The starting design is a 122-residue nanobody that finds no reliable position on its target, a prefoldin from Scenedesmaceae. All structures and outcomes described here are computed predictions, and binding has not been measured.

Target sequence: MPEEKRQQEDLQPFIELQEKLAMNISFQQAVQQQLQRSMISTKRSELTLQELSSMSNSVPMYKQVGKAYFMAPMQQVVDELKDDISGSQDEAKKLVQQREHADKAIRATEAEIQELMKAHPEAVKQLAAMGS

Starting nanobody: QVQLVESGGGLVQAGGSLRLSCAASGLPFSSANMGWFRQAPGKEREFVAAINTGGGTKYADSVKGRFTISRDNSKNTQYLQMNSLKPEDTAVYYCAAMQRVSPYTPLPVIYWGQGTQVTVSS

Predicted starting complex, target first:
């Protein structure tokens, strides 16, 4: 009786851990994509700010409000850019923490799979047929 | 999100043929090794066939000469042509995809489908 149940379960723990690994990797990839978008947005704002720092304060600036354009003082545009950069940097800090948490979960799951492989050499042979 | 969806299973008489399909989404299909496993009632899941990214194939001894694995990268689909079916081929057939997600991860990721039933009657 116990031998038959043991034989039926040889691959199931690998399947469960592989699904967990796949989920964690997918999450980390999504976080990395969000981080890349945040970094690009921050860089664009920084470059705009650099360009404005070389201009006279007397240069008229216009910003879109709805379907209209209104003159805005350069200092107001500069201040809004600085706020955008600070907000994007705060978001990036949170995303880095999420990426690090996901990396730890991935490493823990990989370690569980490696231990299971040591205990089940027959299952390892079958899975290796997928590789090379 | 990666999904593997099998189709083409069913009931067939011994000596007959079936063709299984597995449609993949959410992964770069052309860079994944694809394969089939099967699980009969009361038995462990076992390897059936695999096809790598270059078209190289491997088969379990019990199916060599009868089964042919193939892939169509333009449709993100792999196929298992099963000929000369025997009652011992009766099982749930699972699509599998193996992909190395990053050069920095030590293990490739394996994705599994939900399975399709193949029943071969005497």
């Amino acid at each position: 009786m116990p031998e038959e149940k043991r034989q039926q379960e040889d691959l199931q723990p690998f399947i469960e851990l592989q699904e967990k690994l796949a989920m964690n990797i997918s999450f980390q990839q999504a976080v990395q994509q969000q981080l890349q978008r945040s970094m690009i947005s921050t860089k664009r704002s920084e470059l705009t700010l650099q360009e404005l720092s070389s201009m006279s304060n007397s240069v008229p600036m216009y910003k879109q409000v709805g379907k209209a354009y209104f003159m805005a003082p350069m200092q107001q545009v500069v201040d809004e850019l600085k706020d955008d950069i600070s907000g994007s940097q705060d978001e990036a800090k949170k995303l880095v923490q999420q990426r690090e948490h996901a990396d730890k979960a991935i490493r823990a799951t990989e370690a569980e799979i490696q231990e299971l492989m040591k205990a089940h050499p027959e299952a390892v042979k079958q899975l290796a047929a997928m590789g090379s | 999100q990666v999904q593997l969806v099998e189709s083409g299973g069913g009931l067939v008489q011994a000596g007959g043929s079936l063709r299984l399909s597995c449609a993949a989404s959410g992964l770069p299909f052309s860079s994944a090794n694809m394969g089939w496993f099967r699980q009969a009632p009361g038995k462990e899941r076992e390897f059936v066939a695999a096809i790598n990214t270059g078209g190289g194939t491997k088969y379990a001894d019990s199916v060599k000469g009868r089964f042919t694995i193939s892939r169509d990268n333009s449709k993100n689909t792999q196929y298992l042509q099963m000929n000369s079916l025997k009652p011992e081929d009766t099982a749930v057939y699972y699509c599998a995809a193996m992909q190395r997600v990053s050069p920095y991860t030590p293990l490739p990721v394996i994705y599994w489908g939900q399975g399709t039933q193949v029943t071969v009657s005497s």

Numbering is sequential along each chain and follows no antibody scheme. Residues belong to the binder unless labelled as the target's. Each round mutates the incumbent, the best design so far, and its mutations carry forward only if the variant replaces that incumbent.

Round 1 makes N33S in CDR1 and Y104W and P108S in CDR3, at positions with no assignable contacts. The modelled interface deteriorates. The variant is also unplaced, so contacts offer no explanation.

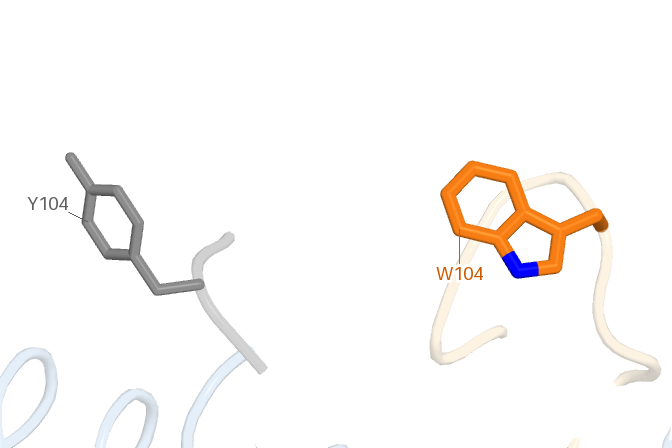
Y104W, with the old binder laid onto the new pose and no target residue near enough to draw; close-ups show old side chains gray, new ones orange and target residues blue. Only one of the repeated predictions is pictured each time, with dashes for its possible hydrogen bonds; only those that persist from model to model count as bonds in the text.

Round 2 changes a CDR3 stretch without defined partners through P108A, V109L, I110F and Y111A. Here too the modelled interface deteriorates, and the binder's position remains uncertain.

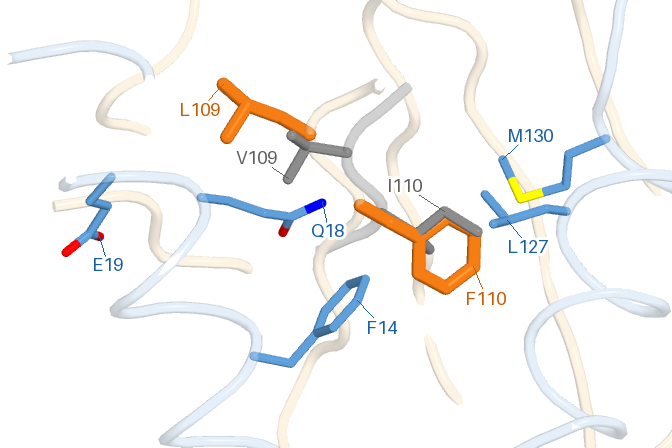
I110F and V109L near target Q18, L127 and M130, with the old binder laid onto the new pose.

Round 3 combines K58T in CDR2 with A97F and M98V at the base of CDR3, none with established contacts. The model shows a deterioration, with no dependable pose to interpret.

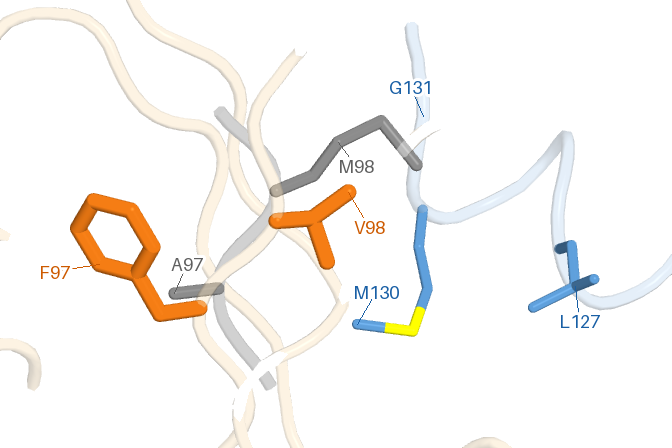
M98V and A97F with target L127, M130 and G131.

Round 4 spreads M34L, A50M, T105H and V109M across all three loops of the unplaced binder. The modelled interface deteriorates, again without a settled pose, and the starting design remains the incumbent.

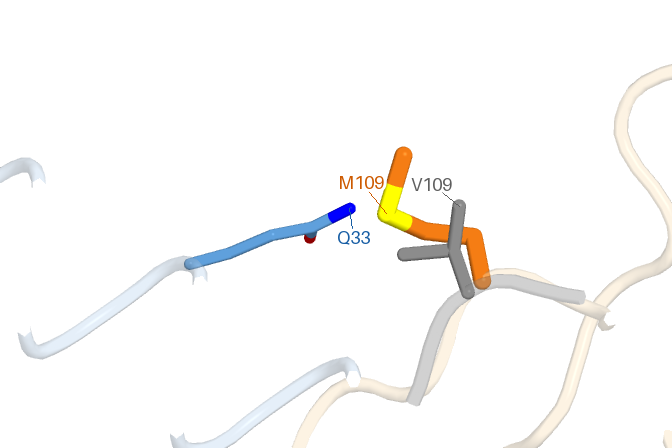
V109M near target Q33, with the old binder laid onto the new pose.

Round 5 makes P106K, replacing a CDR3 proline with no known partner. The modelled interface improves greatly, and the variant becomes the incumbent. The binder now has a defined pose, in which the K106 backbone hydrogen-bonds to E110 on a target helix. Proline restricts the backbone and lacks an amide hydrogen, so removing it may matter more than adding lysine's charge.

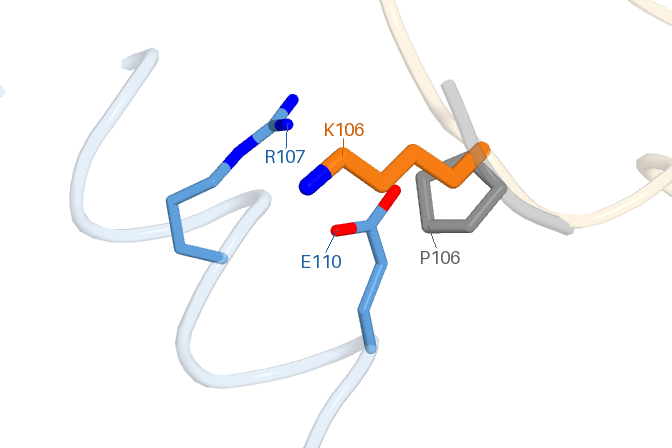
P106K with target R107 and E110.

Round 6 makes R100Q, L107V and I110F in CDR3. R100 has no steady partner, L107 lies against target E110, I113 and Q114, and I110 meets target Q18 through packing and a backbone hydrogen bond. The modelled interface improves, and all three mutations are kept. Q100 grazes target G131, V107 retains only target Q114, and framework W112 gains a hydrogen bond to target Q18. F110 loses the backbone bond but spans target Q18, L127 and M130. Its ring plausibly covers this largely nonpolar patch better, although its effect is not isolated.

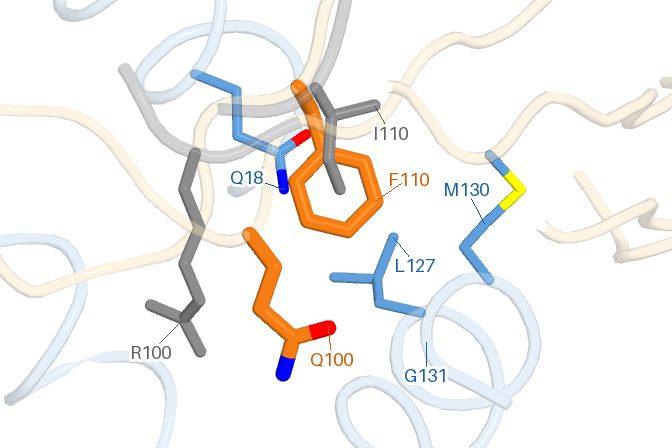
I110F and R100Q with target Q18, L127, M130 and G131.

Round 7 introduces M98A, Y104R and T105S. M98 rests on target M130 and G131. Y104 covers target I25, Q28 and Q29, with a backbone bond to target R107, while T105 touches target I25 and hydrogen-bonds to target E110. The modelled interface deteriorates sharply. A98 keeps only target M130, R104 has no stable contact, S105 scarcely reaches target E110, and the hydrogen bonds from N52, K106 and W112 disappear. Lost packing around target I25 probably contributes.

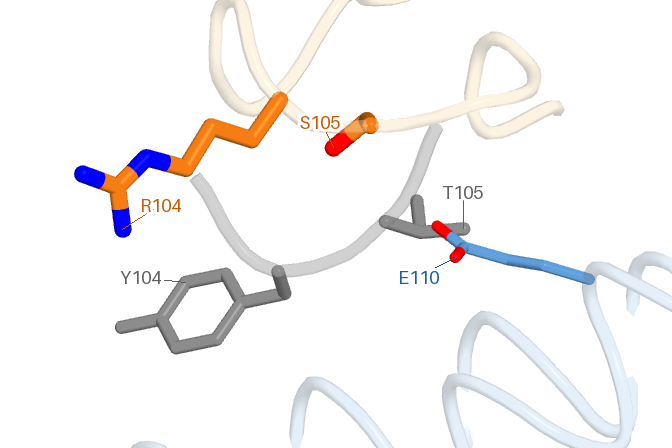
Y104R and T105S near target E110, with the old binder laid onto the new pose.

Round 8 tries S102D, F110H and Y111N. S102 brushes target I25, F110 covers the patch around target L127, and Y111 sits on target A22. A severe deterioration follows, and the modelled pose becomes unreliable. More polar side chains likely suit these nonpolar partners poorly.

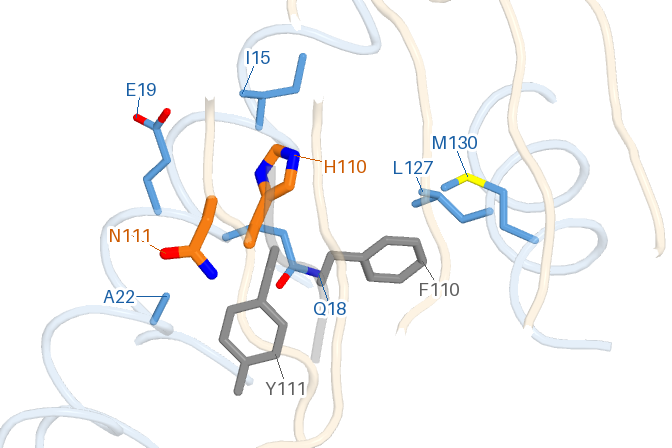
F110H and Y111N with target Q18, A22, L127 and M130.

Round 9 makes G35I in CDR1, where glycine just touches target M130, with T105S and F110A, at contacts with target E110 and L127, respectively. The modelled interface deteriorates greatly, leaving no clear pose. Trimming two packing side chains could be responsible, as could crowding at position 35.

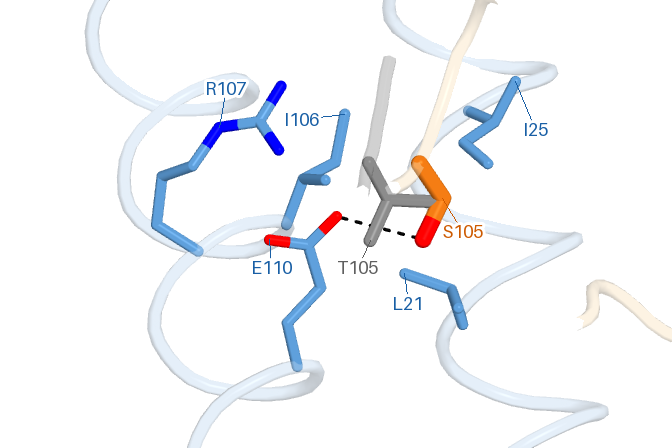
T105S with target L21, I25, I106, R107 and E110.

Round 10 combines A32S in CDR1, N52D in CDR2, and V101H and V109I in CDR3. A32 and V101 lack steady contacts, N52 hydrogen-bonds to the target S132 backbone, and V109 lies on target A22 and I25. The modelled interface improves, giving a new incumbent. S32 and H101 remain unengaged, D52 loses the bond, and Y104 leaves target Q28, but K58 gains a hydrogen bond to the target G131 backbone. That bond may help, as may the larger I109 against the same partners, but neither can be credited alone.

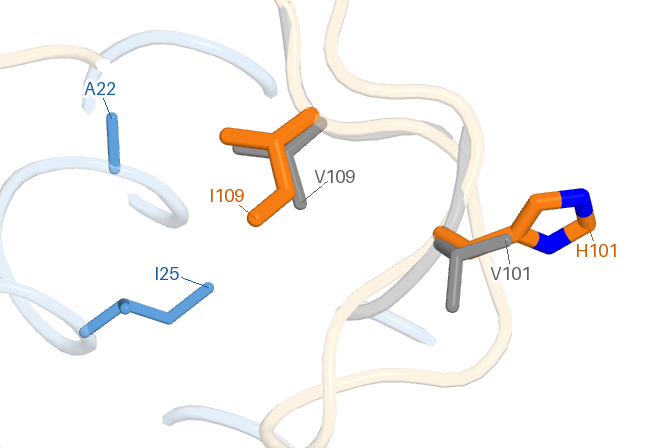
V109I and V101H with target A22 and I25.

Round 11 makes N33S, M98I and F110Y around target M130, which M98 and F110 press against and whose backbone hydrogen-bonds to N33. The result is a large deterioration of the modelled interface. S33 loses that bond, both I98 and K58 lose their hold on target G131, and Y110 trades target M130 packing for a hydrogen bond to the target L127 backbone. The fit around the target's C-terminal end appears to loosen.

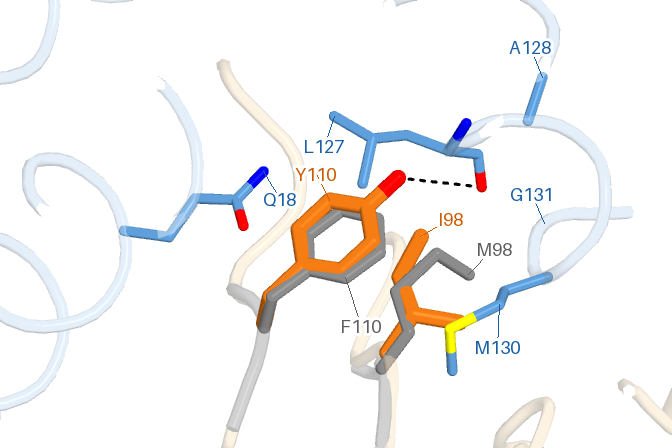
F110Y and M98I with target Q18, L127, M130 and G131.

Round 12 introduces G35V beside target M130, with T105V and I109T at two residues that share target I25. The modelled interface deteriorates severely, and no trustworthy pose remains. Valine lacks the T105 hydroxyl that suits target E110, threonine adds polarity to a nonpolar contact, and position 35 again gains bulk. Any of these could contribute.

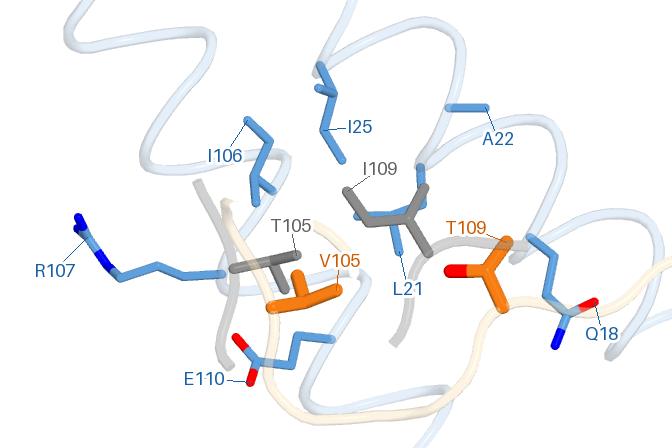
T105V and I109T with target L21, A22, I25 and E110.

Round 13 tests P108R, at a proline that only skims target L21. The modelled interface deteriorates. R108 hydrogen-bonds to the target G131 backbone, and the backbones of R108 and F110 bond to target Q18. However, K58 and W112 lose their bonds to those same residues, suggesting that the new interactions displace more useful ones.

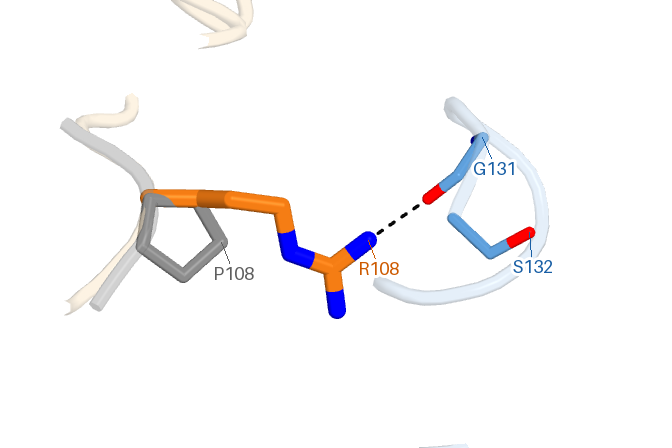
P108R with target G131 and S132.

Round 14 makes K58S, V107S and Y111F. K58 contacts target A129 and G131, V107 target Q114, and Y111 target A22. Deterioration of the modelled interface is steep. F111 keeps its partner, S58 bonds to the target A129 backbone, and the S107 backbone bonds to target E110. The serines seem unable to replace the lost reach and packing, and hydrogen bonds from Y104 and W112 also vanish.

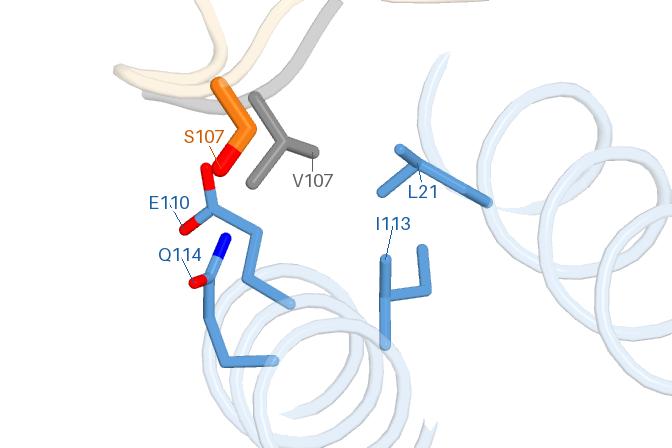
V107S with target L21, E110, I113 and Q114.

Round 15 combines D52E, Q100V, Y104W and Y111F. D52 and Q100 lightly touch the target's tail, Y104 lies on target I25 and Q29, and Y111 on target A22. The modelled interface deteriorates greatly. V100 now rests on target S132 and W104 adds target Q28, but K58 and W112 lose their hydrogen bonds, which may outweigh the extra packing.

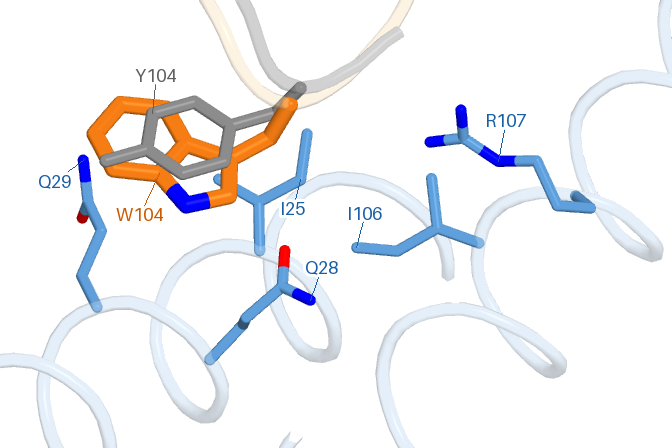
Y104W with target I25, Q28, Q29, I106 and R107.

Round 16 tries A50S in CDR2, with V107A and F110T. A50 and F110 both contact target M130, and V107 contacts target Q114. In the model, the interface deteriorates. S50 keeps its packing and adds a bond to the target A129 backbone, but A107 and T110 merely graze target E110 and Q18, respectively. The smaller side chains probably bury less nonpolar surface.

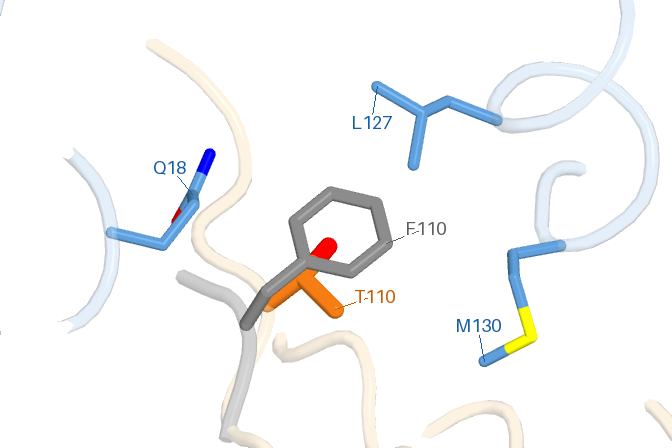
F110T with target Q18, L127 and M130.

Round 17 makes Y104W alone, where tyrosine covers target I25 and Q29 and bonds through its backbone to target R107. The modelled interface is essentially unchanged, and the incumbent stays. Tryptophan makes the same contacts, suggesting that either ring serves and that this mutation by itself does not explain round 15.

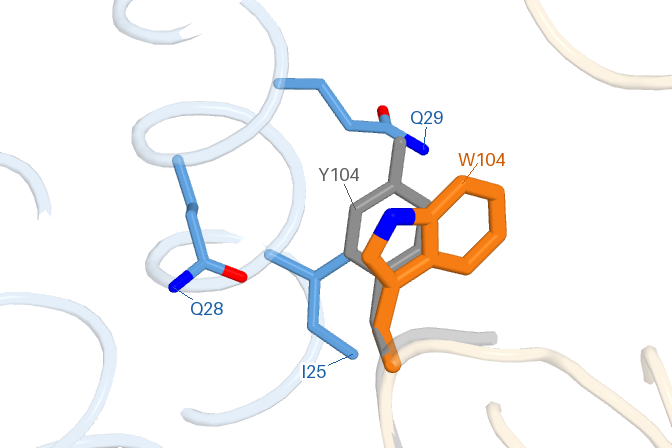
Y104W with target I25, Q28 and Q29.

Round 18 introduces N33Y, M34I, I109F and F110V. N33 and F110 engage target M130, M34 brushes it, and I109 rests on target A22 and I25. The modelled interface deteriorates sharply, and the binder's placement becomes uncertain. Added bulk at positions 33 and 109 and the missing ring at 110 may spoil the fit.

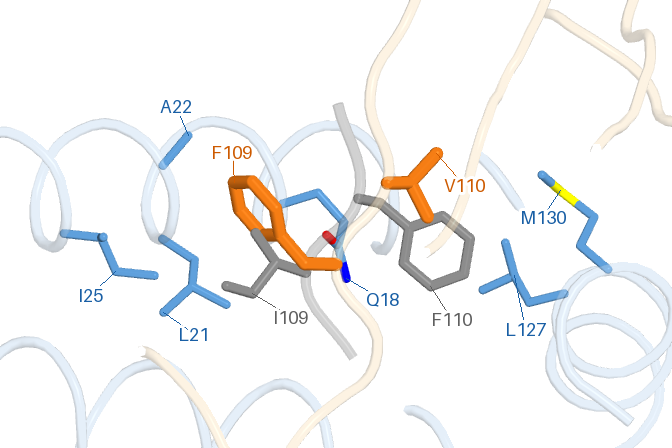
F110V and I109F with target Q18, A22, I25, L127 and M130.

The best design overall is the incumbent from round 10, carrying A32S, N52D, R100Q, V101H, P106K, L107V, V109I and I110F. Its interface is confidently predicted and greatly improved over the start.

Final nanobody: QVQLVESGGGLVQAGGSLRLSCAASGLPFSSSNMGWFRQAPGKEREFVAAIDTGGGTKYADSVKGRFTISRDNSKNTQYLQMNSLKPEDTAVYYCAAMQQHSPYTKVPIFYWGQGTQVTVSS

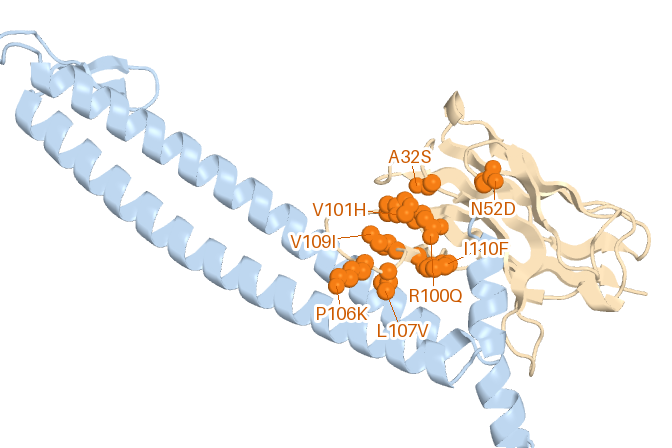
The final complex, with the target pale blue, the binder pale orange and side chains that differ from the start as orange spheres.

The predictions favor a binder that lays CDR3 across the target's helices while holding its C-terminal end. The clearest preference is for lysine over proline at position 106, probably because it frees the backbone to bond to target E110. Position 104 accepts tyrosine or tryptophan against target I25. Evidence from grouped mutations points to threonine at 105 for target E110, a nonpolar side chain at 107, an aliphatic one at 109 for target A22 and I25, and phenylalanine at 110 for target L127 and M130.

In the model, N33, F37, A50, A96 and M98 also surround target M130, while K58 and W112 supply hydrogen bonds to target G131 and Q18 whose loss repeatedly accompanies deterioration. The predictions disfavor arginine at 108 and combinations that put bulk at 35 or make the CDR3 packing residues of this design smaller or more polar. They favor preserving the existing bonds over adding contacts that displace them.